User: The target is an HTH arsR-type domain-containing protein: MQTQDVLGELNDYAGIFKLLGDPTRLHIMAILNLKELCVCELVELLSLSQSNISQHLAKLRSYSLVRERKEAQWIYYSINWERTTLLKEIMGLIRLDKDEIDAIMSFSRKDKCKI

The starting binder is a nanobody: QVQLQESGGGLVMTGGSLRLSCAVSGRTSDIATVAWFRQAPGKEREFVSGMIVQYDYPYSADSVKDRFTISRDKTKNTVYLQMNSLKPEDTAVYYCAAIVPGGGLVNVDPDYFDYWGQGTQVTVSS

Backbone model:
């Protein structure tokens, strides 16, 4: 591995760590680890404003940590697992509690994201 | 590499019970979710029940959630499907399947499952 390749990889990892060093962005990633969700579902789960959640998602997307999937009028977010094997390791360490998992699993797309 | 082996299928009368087993071997630490699917003659594979391994969290299709229970024995790397109050409509080949991380933990679409067993026949006679 050439010296320039090592420095590029270190800068990339540093950028990923900097983005995930925010508790809200890390929490968003932990939720998306279970299933893809739209912005309004994340707003309800995290009790933050839509603009706040959207800004966090934009930062994650700018580093290719999440992907968007358009379905009719909805945009769904999921983790971009192909971005780095580091994501598998980080998500494997984080635990959501049972109440939060129950909340994520109970969402109905039809009722929330159409507003 | 992961290998899945189903067992416990057979012939049972309407109202009866069966317990299916799925033995998971190989690189089992990479398994995110283990799920059961079934395929009746002339139909597509459909989701039955799944287990999010990281959380020991079960989830099931609405059509079976009151009658079927998925569970896991961590020490044997085995996932079970307890099927109660069986109906002729439950007649199908039952498949065990698994996702490695990289597809999300919760999934019901067979196209997202990386590993599949050979299947076990369940026949429910009237």
């Amino acid at each position: 591995m050439q010296t320039q390749d090592v420095l590029g990889e270190l800068n990339d990892y540093a950028g990923i760590f900097k983005l995930l060093g925010d508790p809200t962005r890390l929490h968003i990633m932990a939720i998306l680890n279970l299933k893809e969700l739209c912005v309004c579902e994340l707003v309800e789960l995290l009790s933050l404003s839509q603009s706040n959640i959207s800004q966090h998602l934009a930062k994650l997307r700018s580093y290719s940590l999440v992907r968007e999937r358009k379905e009719a009028q909805w945009i769904y977010y999921s983790i971009n697992w192909e971005r780095t094997t580091l994501l598998k390791e980080i998500m494997g360490l984080i635990r959501l509690d049972k109440d939060e998992i129950d909340a994520i699993m109970s969402f109905s797309r039809k009722d929330k994201c159409k507003i | 590499q992961v290998q899945l082996q189903e067992s416990g299928g057979g012939l049972v009368m309407t109202g009866g019970s069966l317990r299916l087993s799925c033995a998971v071997s190989g690189r089992t630490s990479d398994i995110a979710t283990v799920a059961w699917f079934r395929q009746a003659p002339g139909k597509e594979r459909e989701f039955v029940s799944g287990m999010i391994v990281q959380y020991d969290y079960p989830y099931s299709a609405d059509s079976v959630k009151d009658r079927f229970t998925i569970s896991r024995d961590k020490t044997k790397n085995t996932v079970y499907l307890q099927m109660n109050s069986l109906k002729p409509e439950d007649t199908a080949v039952y498949y065990c399947a698994a996702i490695v991380p990289g597809g999300g933990l919760v999934n019901v679409d067979p196209d997202y499952f990386d590993y599949w067993g050979q299947g076990t026949q369940v026949t429910v006679s009237s």

Where do they meet?

Model: The site spans target helices and loops around Asn33 and Leu34, and from Lys88 to Met105. Numbering runs sequentially along each chain, without an antibody scheme.

In the binder's CDR2 loop, Gln54 and Tyr55 hydrogen-bond to the target backbone, while Tyr55, Tyr57 and Tyr59 cover a largely hydrophobic patch that includes target Leu34, Leu96, Ile101 and Met105. In CDR3, Leu105 and Val106 pair their backbone with that of target Asn33 and Leu34. Binder Pro101 rests against target Lys88, which forms a salt bridge with Asp30 of CDR1.

All structures and outcomes here come from computed predictions of the interface, not from measurements of affinity.

User: What does Tyr59Leu + Gly104Ile + Val106Ser do?

Model: This mutant is more likely to bind, by the model. Binder Gly104 only grazes the target, whereas isoleucine supplies a side chain that lies against target Lys35. Ser106 keeps valine's backbone pairing with target Leu34 and adds another hydrogen bond to that backbone, a job suited to a small hydroxyl group. Binder Gly102 gains a backbone bond to target Trp81, although Leu59 largely gives up tyrosine's contact with target Met105. No single replacement can take the credit, and all three enter the baseline, the best design so far.

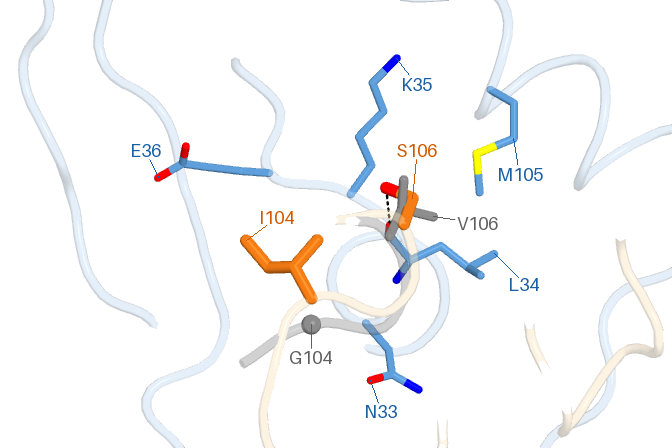
Val106Ser and Gly104Ile near target Leu34, Lys35 and Met105, with old side chains gray, new ones orange and target residues blue. Each close-up shows one of several predicted models, with close polar atoms joined by dashes; some don't hold up in repeat predictions, and the text doesn't count them.

User: How does Gln54Val + Leu105Met + Ser106Tyr compare with that baseline?

Model: The model rates it less likely to bind. Valine cannot make the side-chain hydrogen bonds that link binder Gln54 to the backbone of target Met91 and Ile94. The new methionine loses leucine's packing against target Asn33 and Leu34, and tyrosine drops serine's extra bond to Leu34. Any of these losses could matter, and the baseline stays.

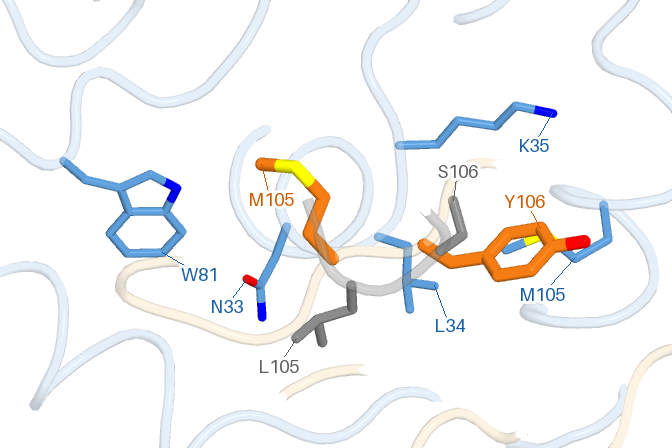
Ser106Tyr and Leu105Met beside target Asn33, Leu34 and Met105.

User: And Gln54Tyr alone?

Model: It is less likely to bind, by the model. The ring lies against target Gly92 and Arg95, but glutamine's bonds to the backbone of Met91 and Ile94 disappear. Binder Tyr55 also shifts its hydrogen bond from target Ile94 to Leu96. This exposed backbone seems better served by an amide partner than by extra aromatic surface.

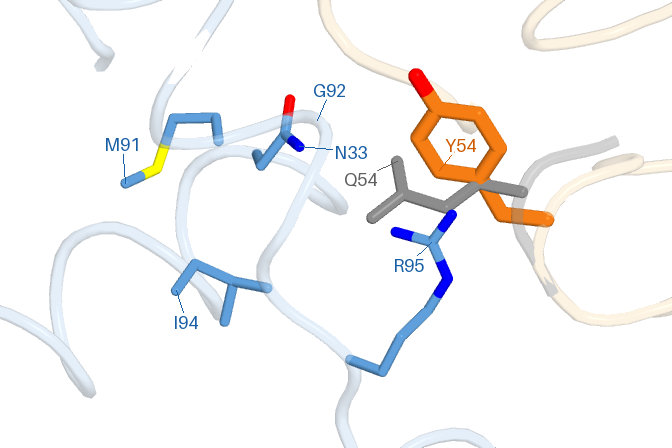
Gln54Tyr with target Met91, Gly92, Ile94 and Arg95.

User: What about Leu105Phe?

Model: Binding becomes far less likely in the model. Phenylalanine still contacts target Asn33 and Leu34, but leucine's backbone bond to Asn33 is gone. So are binder Gly102's bond to target Trp81 and binder Tyr55's contact with target Leu96. The bulkier ring probably pushes the loop out of position, despite being hydrophobic like leucine.

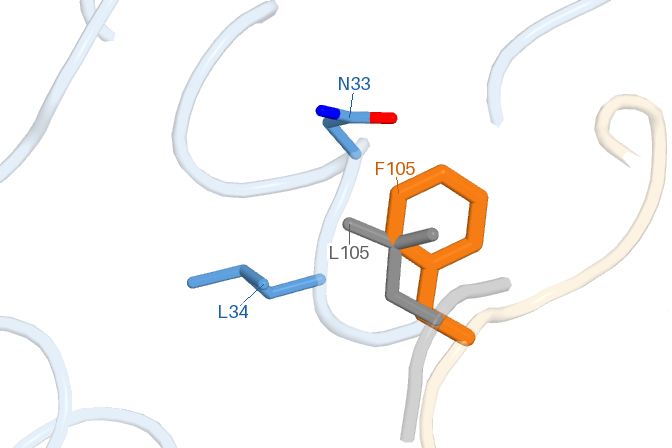
Leu105Phe next to target Asn33 and Leu34.

User: What happens with Tyr57Gln + Ile104Gln?

Model: By the model, this pair is far less likely to bind. Binder Tyr57 covers target Ile101, Asp102 and Met105 and hydrogen-bonds to Asp102. Glutamine keeps only the Ile101 contact and bonds to target Lys98 instead. Binder Gln104 stays against target Lys35 and adds a bond to the Glu36 backbone, while bonds to target Ile94 and Trp81 vanish elsewhere. The new polar contacts apparently fail to repay the losses.

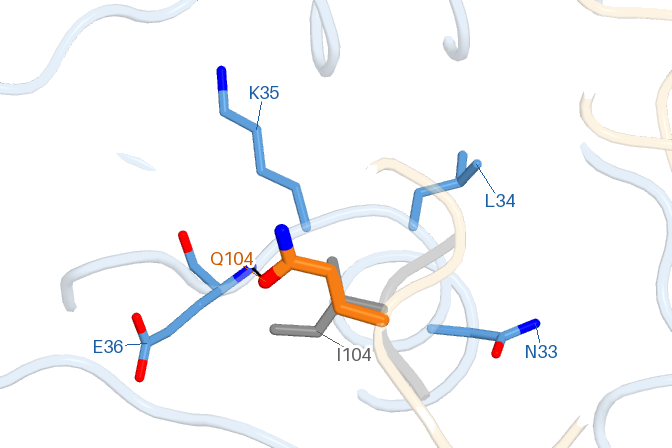
Ile104Gln alongside target Lys35 and Glu36.

User: How does Tyr55Phe + Tyr57Phe + Ser106Asn fare?

Model: It comes out far less likely to bind, and the model cannot place it reliably on the target. Both rings lose their hydroxyls, which may remove the tyrosines' hydrogen bonds to target Ile94 and Asp102. Asparagine may also fit poorly where serine meets target Leu34. Without a dependable structure, these remain guesses.

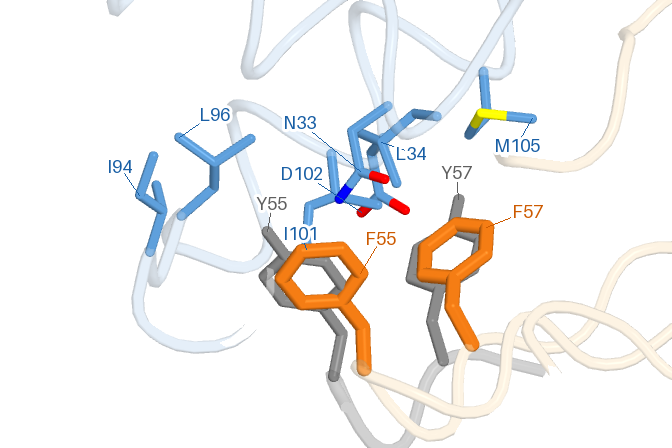
Tyr55Phe and Tyr57Phe among target Leu34, Ile94, Ile101 and Asp102.

User: And Tyr55Gln + Gly102Glu + Ser106Lys?

Model: The prediction is that it is far less likely to bind, with no trustworthy arrangement of the complex. In the baseline, binder Tyr55 nestles among target Leu34, Arg95, Leu96 and Ile101, while the small Gly102 and Ser106 bond to target Trp81 and Leu34. Losing the ring or crowding CDR3 with long, charged side chains could each be responsible.

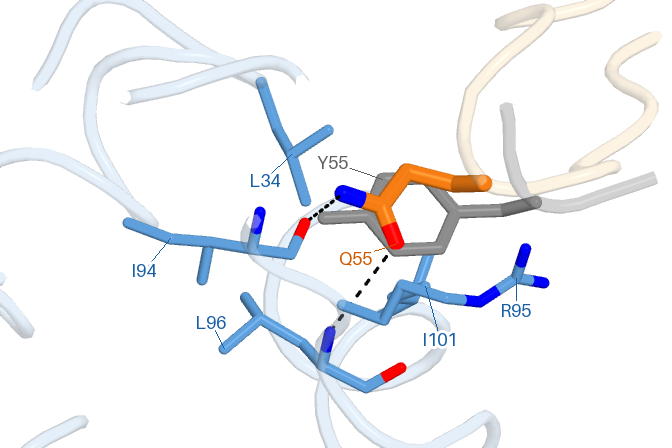
Tyr55Gln with target Leu34, Arg95, Leu96 and Ile101.

User: What does Ile99Arg do?

Model: It makes the nanobody more likely to bind, by the model, and joins the baseline. Neither isoleucine nor arginine at this CDR3 position touches the target consistently, so the contacts do not explain the gain.

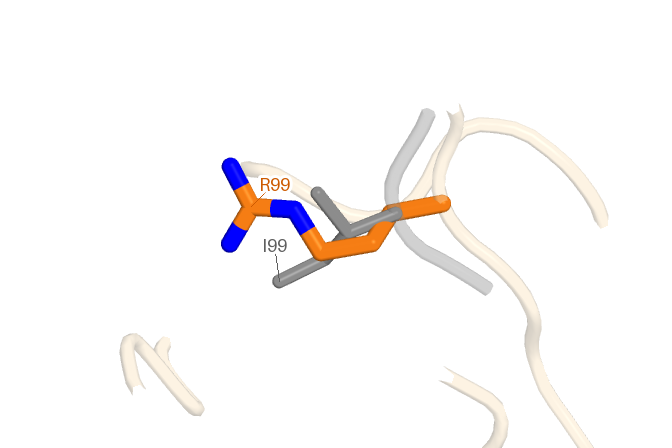
Ile99Arg, with no target residue near enough to draw.

User: What about Tyr55Val + Leu59Met?

Model: The model finds this mutant far less likely to bind and gives it no reliable placement. Valine lacks both the reach of binder Tyr55 across the hydrophobic patch and a hydroxyl to offer the backbone of target Ile94. Since binder Leu59 only brushes target Met105, the lost tyrosine is the likelier cause, though it is not tested alone.

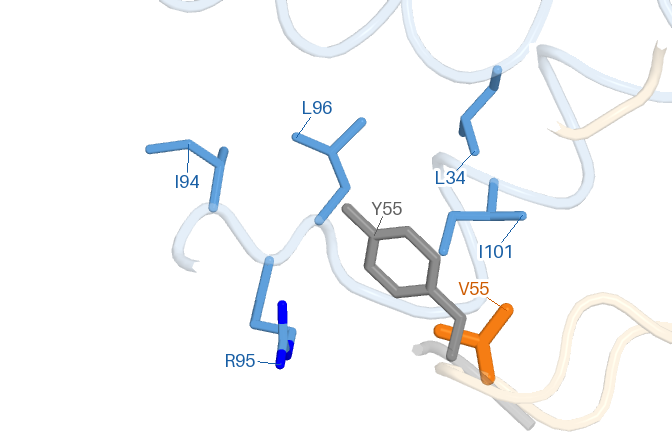
Tyr55Val amid target Leu34, Ile94, Leu96 and Ile101.

User: How does Ile52Val turn out?

Model: It is less likely to bind, according to the model. Binder Ile52 lightly touches target Leu34 and Met105, and valine, one carbon smaller, has no consistent contact. That carbon may help fill the edge of the interface or support neighbouring binder residues.

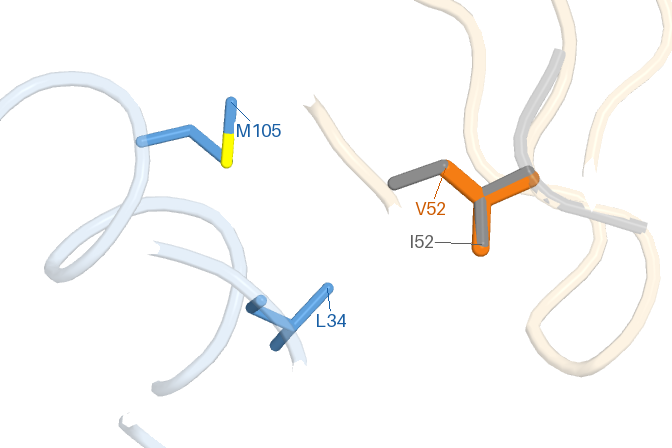
Ile52Val near target Leu34 and Met105.

User: And Ile52Leu + Ile104Tyr?

Model: The modelled chance of binding falls. Leucine keeps the light contacts of binder Ile52. Tyr104 lies against target Lys35 and Glu36, as isoleucine does in this baseline, and also reaches Leu34. Meanwhile, the bond to target Trp81 moves from binder Gly102 to Gly103. That hints at a shifted loop, but the contacts give no clear cause.

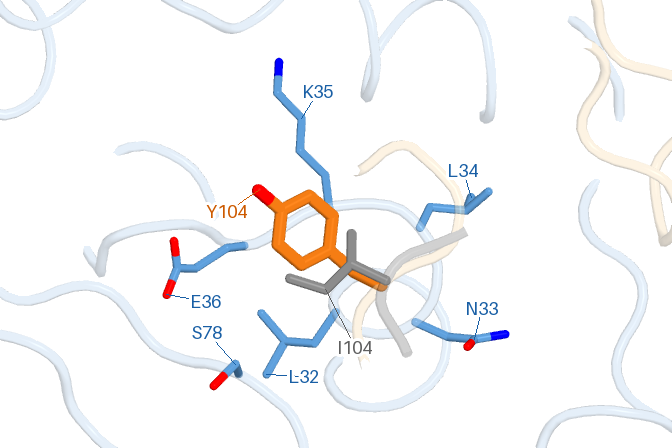
Ile104Tyr beside target Leu34, Lys35 and Glu36.

User: What comes of Gly103Ser + Ser106Thr?

Model: This mutant is far less likely to bind, by the model. Binder Gly103 skims target Asn33 and Trp81, and serine skims only Trp81. Thr106 retains one hydrogen bond to target Leu34 but loses the backbone pairing. Binder Gly102 also loses its bond to target Trp81, and binder Tyr57 its packing against target Asp102.

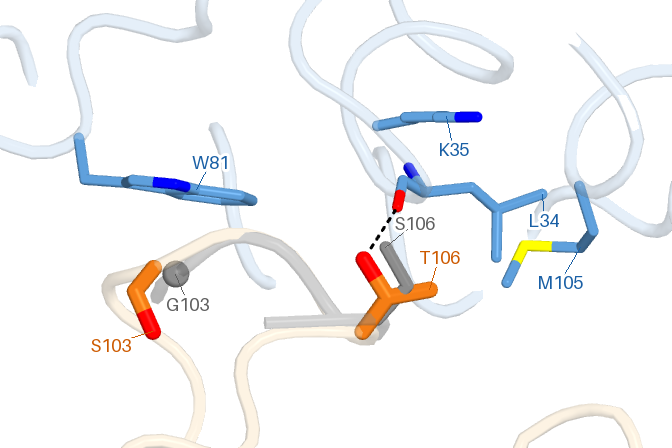
Ser106Thr and Gly103Ser with target Leu34, Trp81 and Met105.

User: What about Ser106Thr by itself?

Model: The model judges it about as likely to bind as the baseline, which keeps serine. Threonine again holds one bond to target Leu34 without the backbone pairing, and here packs against that residue too, while binder Ile104 loses its packing against target Lys35. This implicates Gly103Ser, alone or in combination, in the previous result. Glycine may allow a loop shape that serine resists.

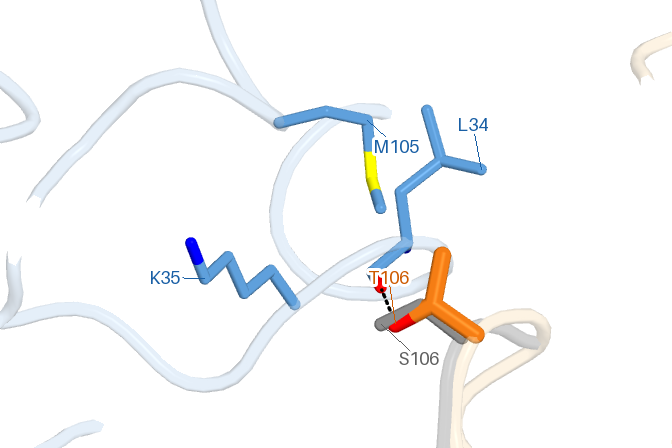
Ser106Thr next to target Leu34, Lys35 and Met105.

User: What does Thr33Val + Asp111Arg do?

Model: Binding is more likely, by the model, and both replacements pass into the baseline. Binder position 33 in CDR1 becomes nonpolar, and position 111 in CDR3 reverses its charge. Neither has a persistent target contact before or after, so the interface offers no explanation, and their contributions cannot be separated.

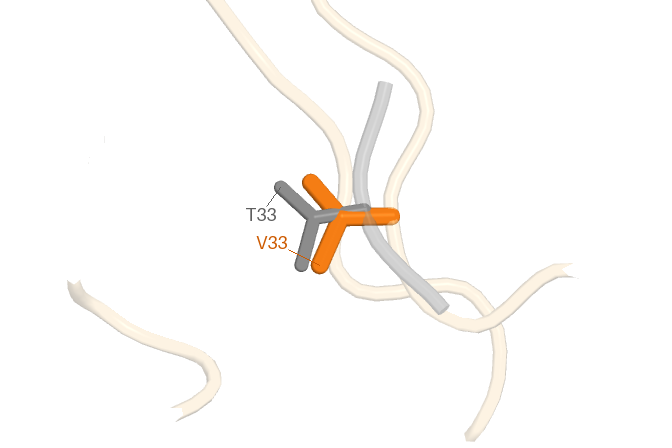
Thr33Val, with no target residue close enough to show.

User: How about Ile52Tyr + Pro101Ala?

Model: The pair is predicted to be far less likely to bind, and its position on the target is uncertain. Binder Ile52 only grazes target Leu34 and Met105, as binder Pro101 now does target Lys88. A large ring might crowd the first spot, or removing proline might loosen CDR3, but such faint contacts settle nothing.

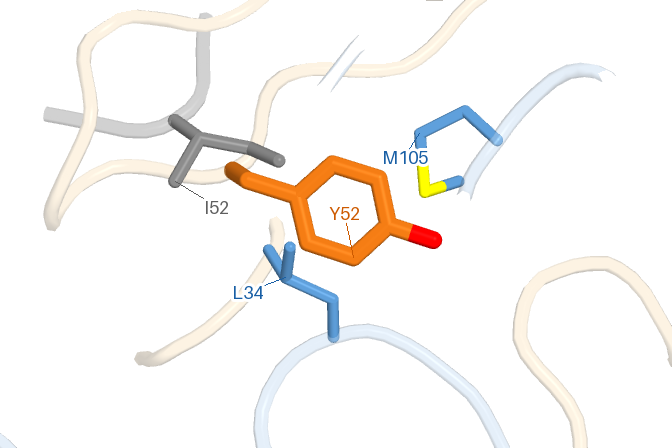
Ile52Tyr near target Leu34 and Met105.

User: And Tyr55Glu + Tyr57Gln + Gly102Ala?

Model: The model makes it far less likely to bind and finds no convincing complex. The two binder rings around target Ile101 give way to flexible polar side chains, one of them charged, which should suit a hydrophobic patch poorly. Alanine may also restrict the backbone where binder Gly102 bonds to target Trp81.

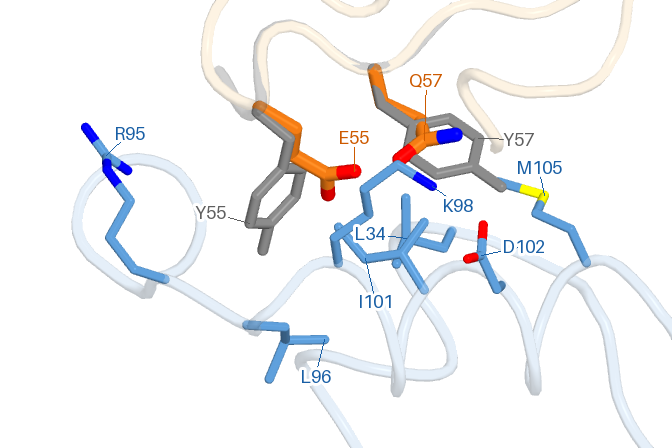
Tyr55Glu and Tyr57Gln laid onto the baseline's pose, with target Leu34, Leu96, Ile101 and Asp102.

User: What happens with Tyr55Phe + Tyr57His + Ser106Asp?

Model: It is far less likely to bind, by the model, with no dependable pose to inspect. Rings remain at binder positions 55 and 57, but may not reproduce the tyrosines' bonds to target Ile94 and Asp102. Aspartate puts a charge where serine bonds to the backbone of target Leu34, and normally cannot donate a side-chain hydrogen bond. Any of the three could contribute.

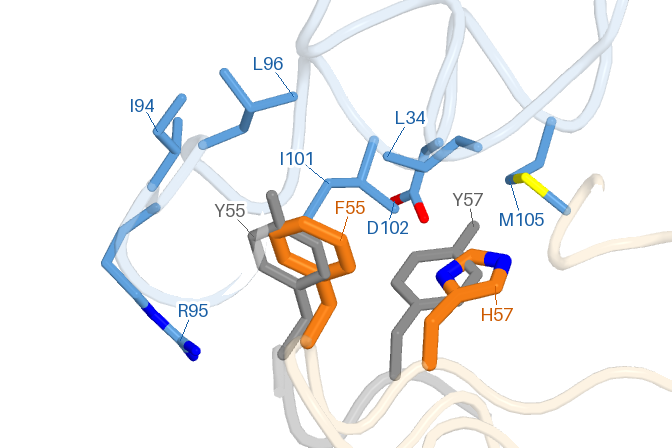
Tyr55Phe and Tyr57His among target Ile94, Leu96, Ile101 and Asp102.

User: What does Ser106Arg do?

Model: It leaves the nanobody far less likely to bind in the model. Arginine keeps the backbone pairing with target Leu34 and the contact with Met105, but loses serine's extra hydrogen bond and brings a positive charge close to target Lys35. Binder Tyr57 also stops packing against target Asp102. Repulsion and bulk are both plausible causes.

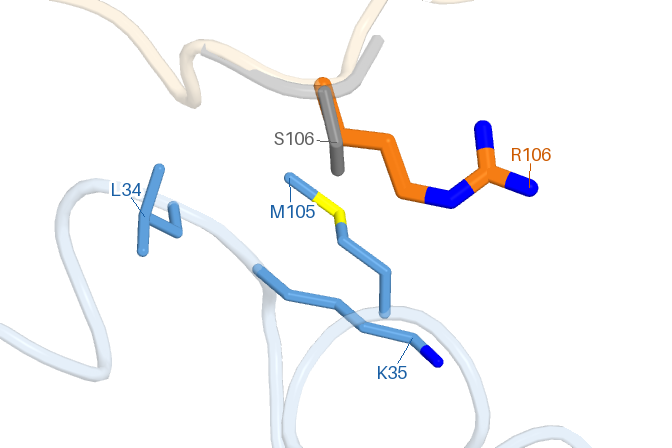
Ser106Arg beside target Leu34, Lys35 and Met105.

User: Which design is best overall?

Model: It is the baseline carrying Thr33Val + Tyr59Leu + Ile99Arg + Gly104Ile + Val106Ser + Asp111Arg. By the model, it is far more likely to bind than the starting nanobody, and its interface is predicted with confidence.

Its sequence is: QVQLQESGGGLVMTGGSLRLSCAVSGRTSDIAVVAWFRQAPGKEREFVSGMIVQYDYPLSADSVKDRFTISRDKTKNTVYLQMNSLKPEDTAVYYCAARVPGGILSNVDPRYFDYWGQGTQVTVSS

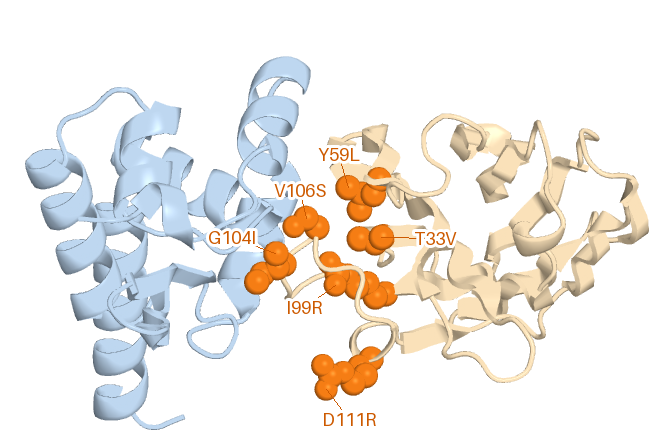
The whole final complex, with the target pale blue, the binder pale orange and side chains that differ from the start as orange spheres.

User: What does this target want from a binder?

Model: The predictions favor hydrogen bonds to the target's exposed backbone, combined with well-fitted hydrophobic packing. In CDR2, that means the amide of Gln54 facing target Met91, Gly92 and Ile94. It also means tyrosines at 55 and 57, which cover the patch around target Ile101 and bond to Ile94 and Asp102. Every mutant replacing either tyrosine fares far worse, although each carries other replacements too.

In CDR3, they favor glycines at 102 and 103 near target Trp81, isoleucine at 104 against target Lys35 and Glu36, and leucine at 105 against target Asn33 and Leu34. The evidence for 102 to 104 comes only from combined replacements. Binder position 106 suits a small hydroxyl side chain, serine or threonine. Away from the main contacts, the predictions prefer binder Ile52, Arg99, and Val33 together with Arg111.

They argue against trading the binder's Gln54 bonds for bulk, shortening Ile52, putting phenylalanine at 105, or placing arginine at 106 beside target Lys35. Added contact appears to be a poor bargain when it costs the existing bonds to the target backbone.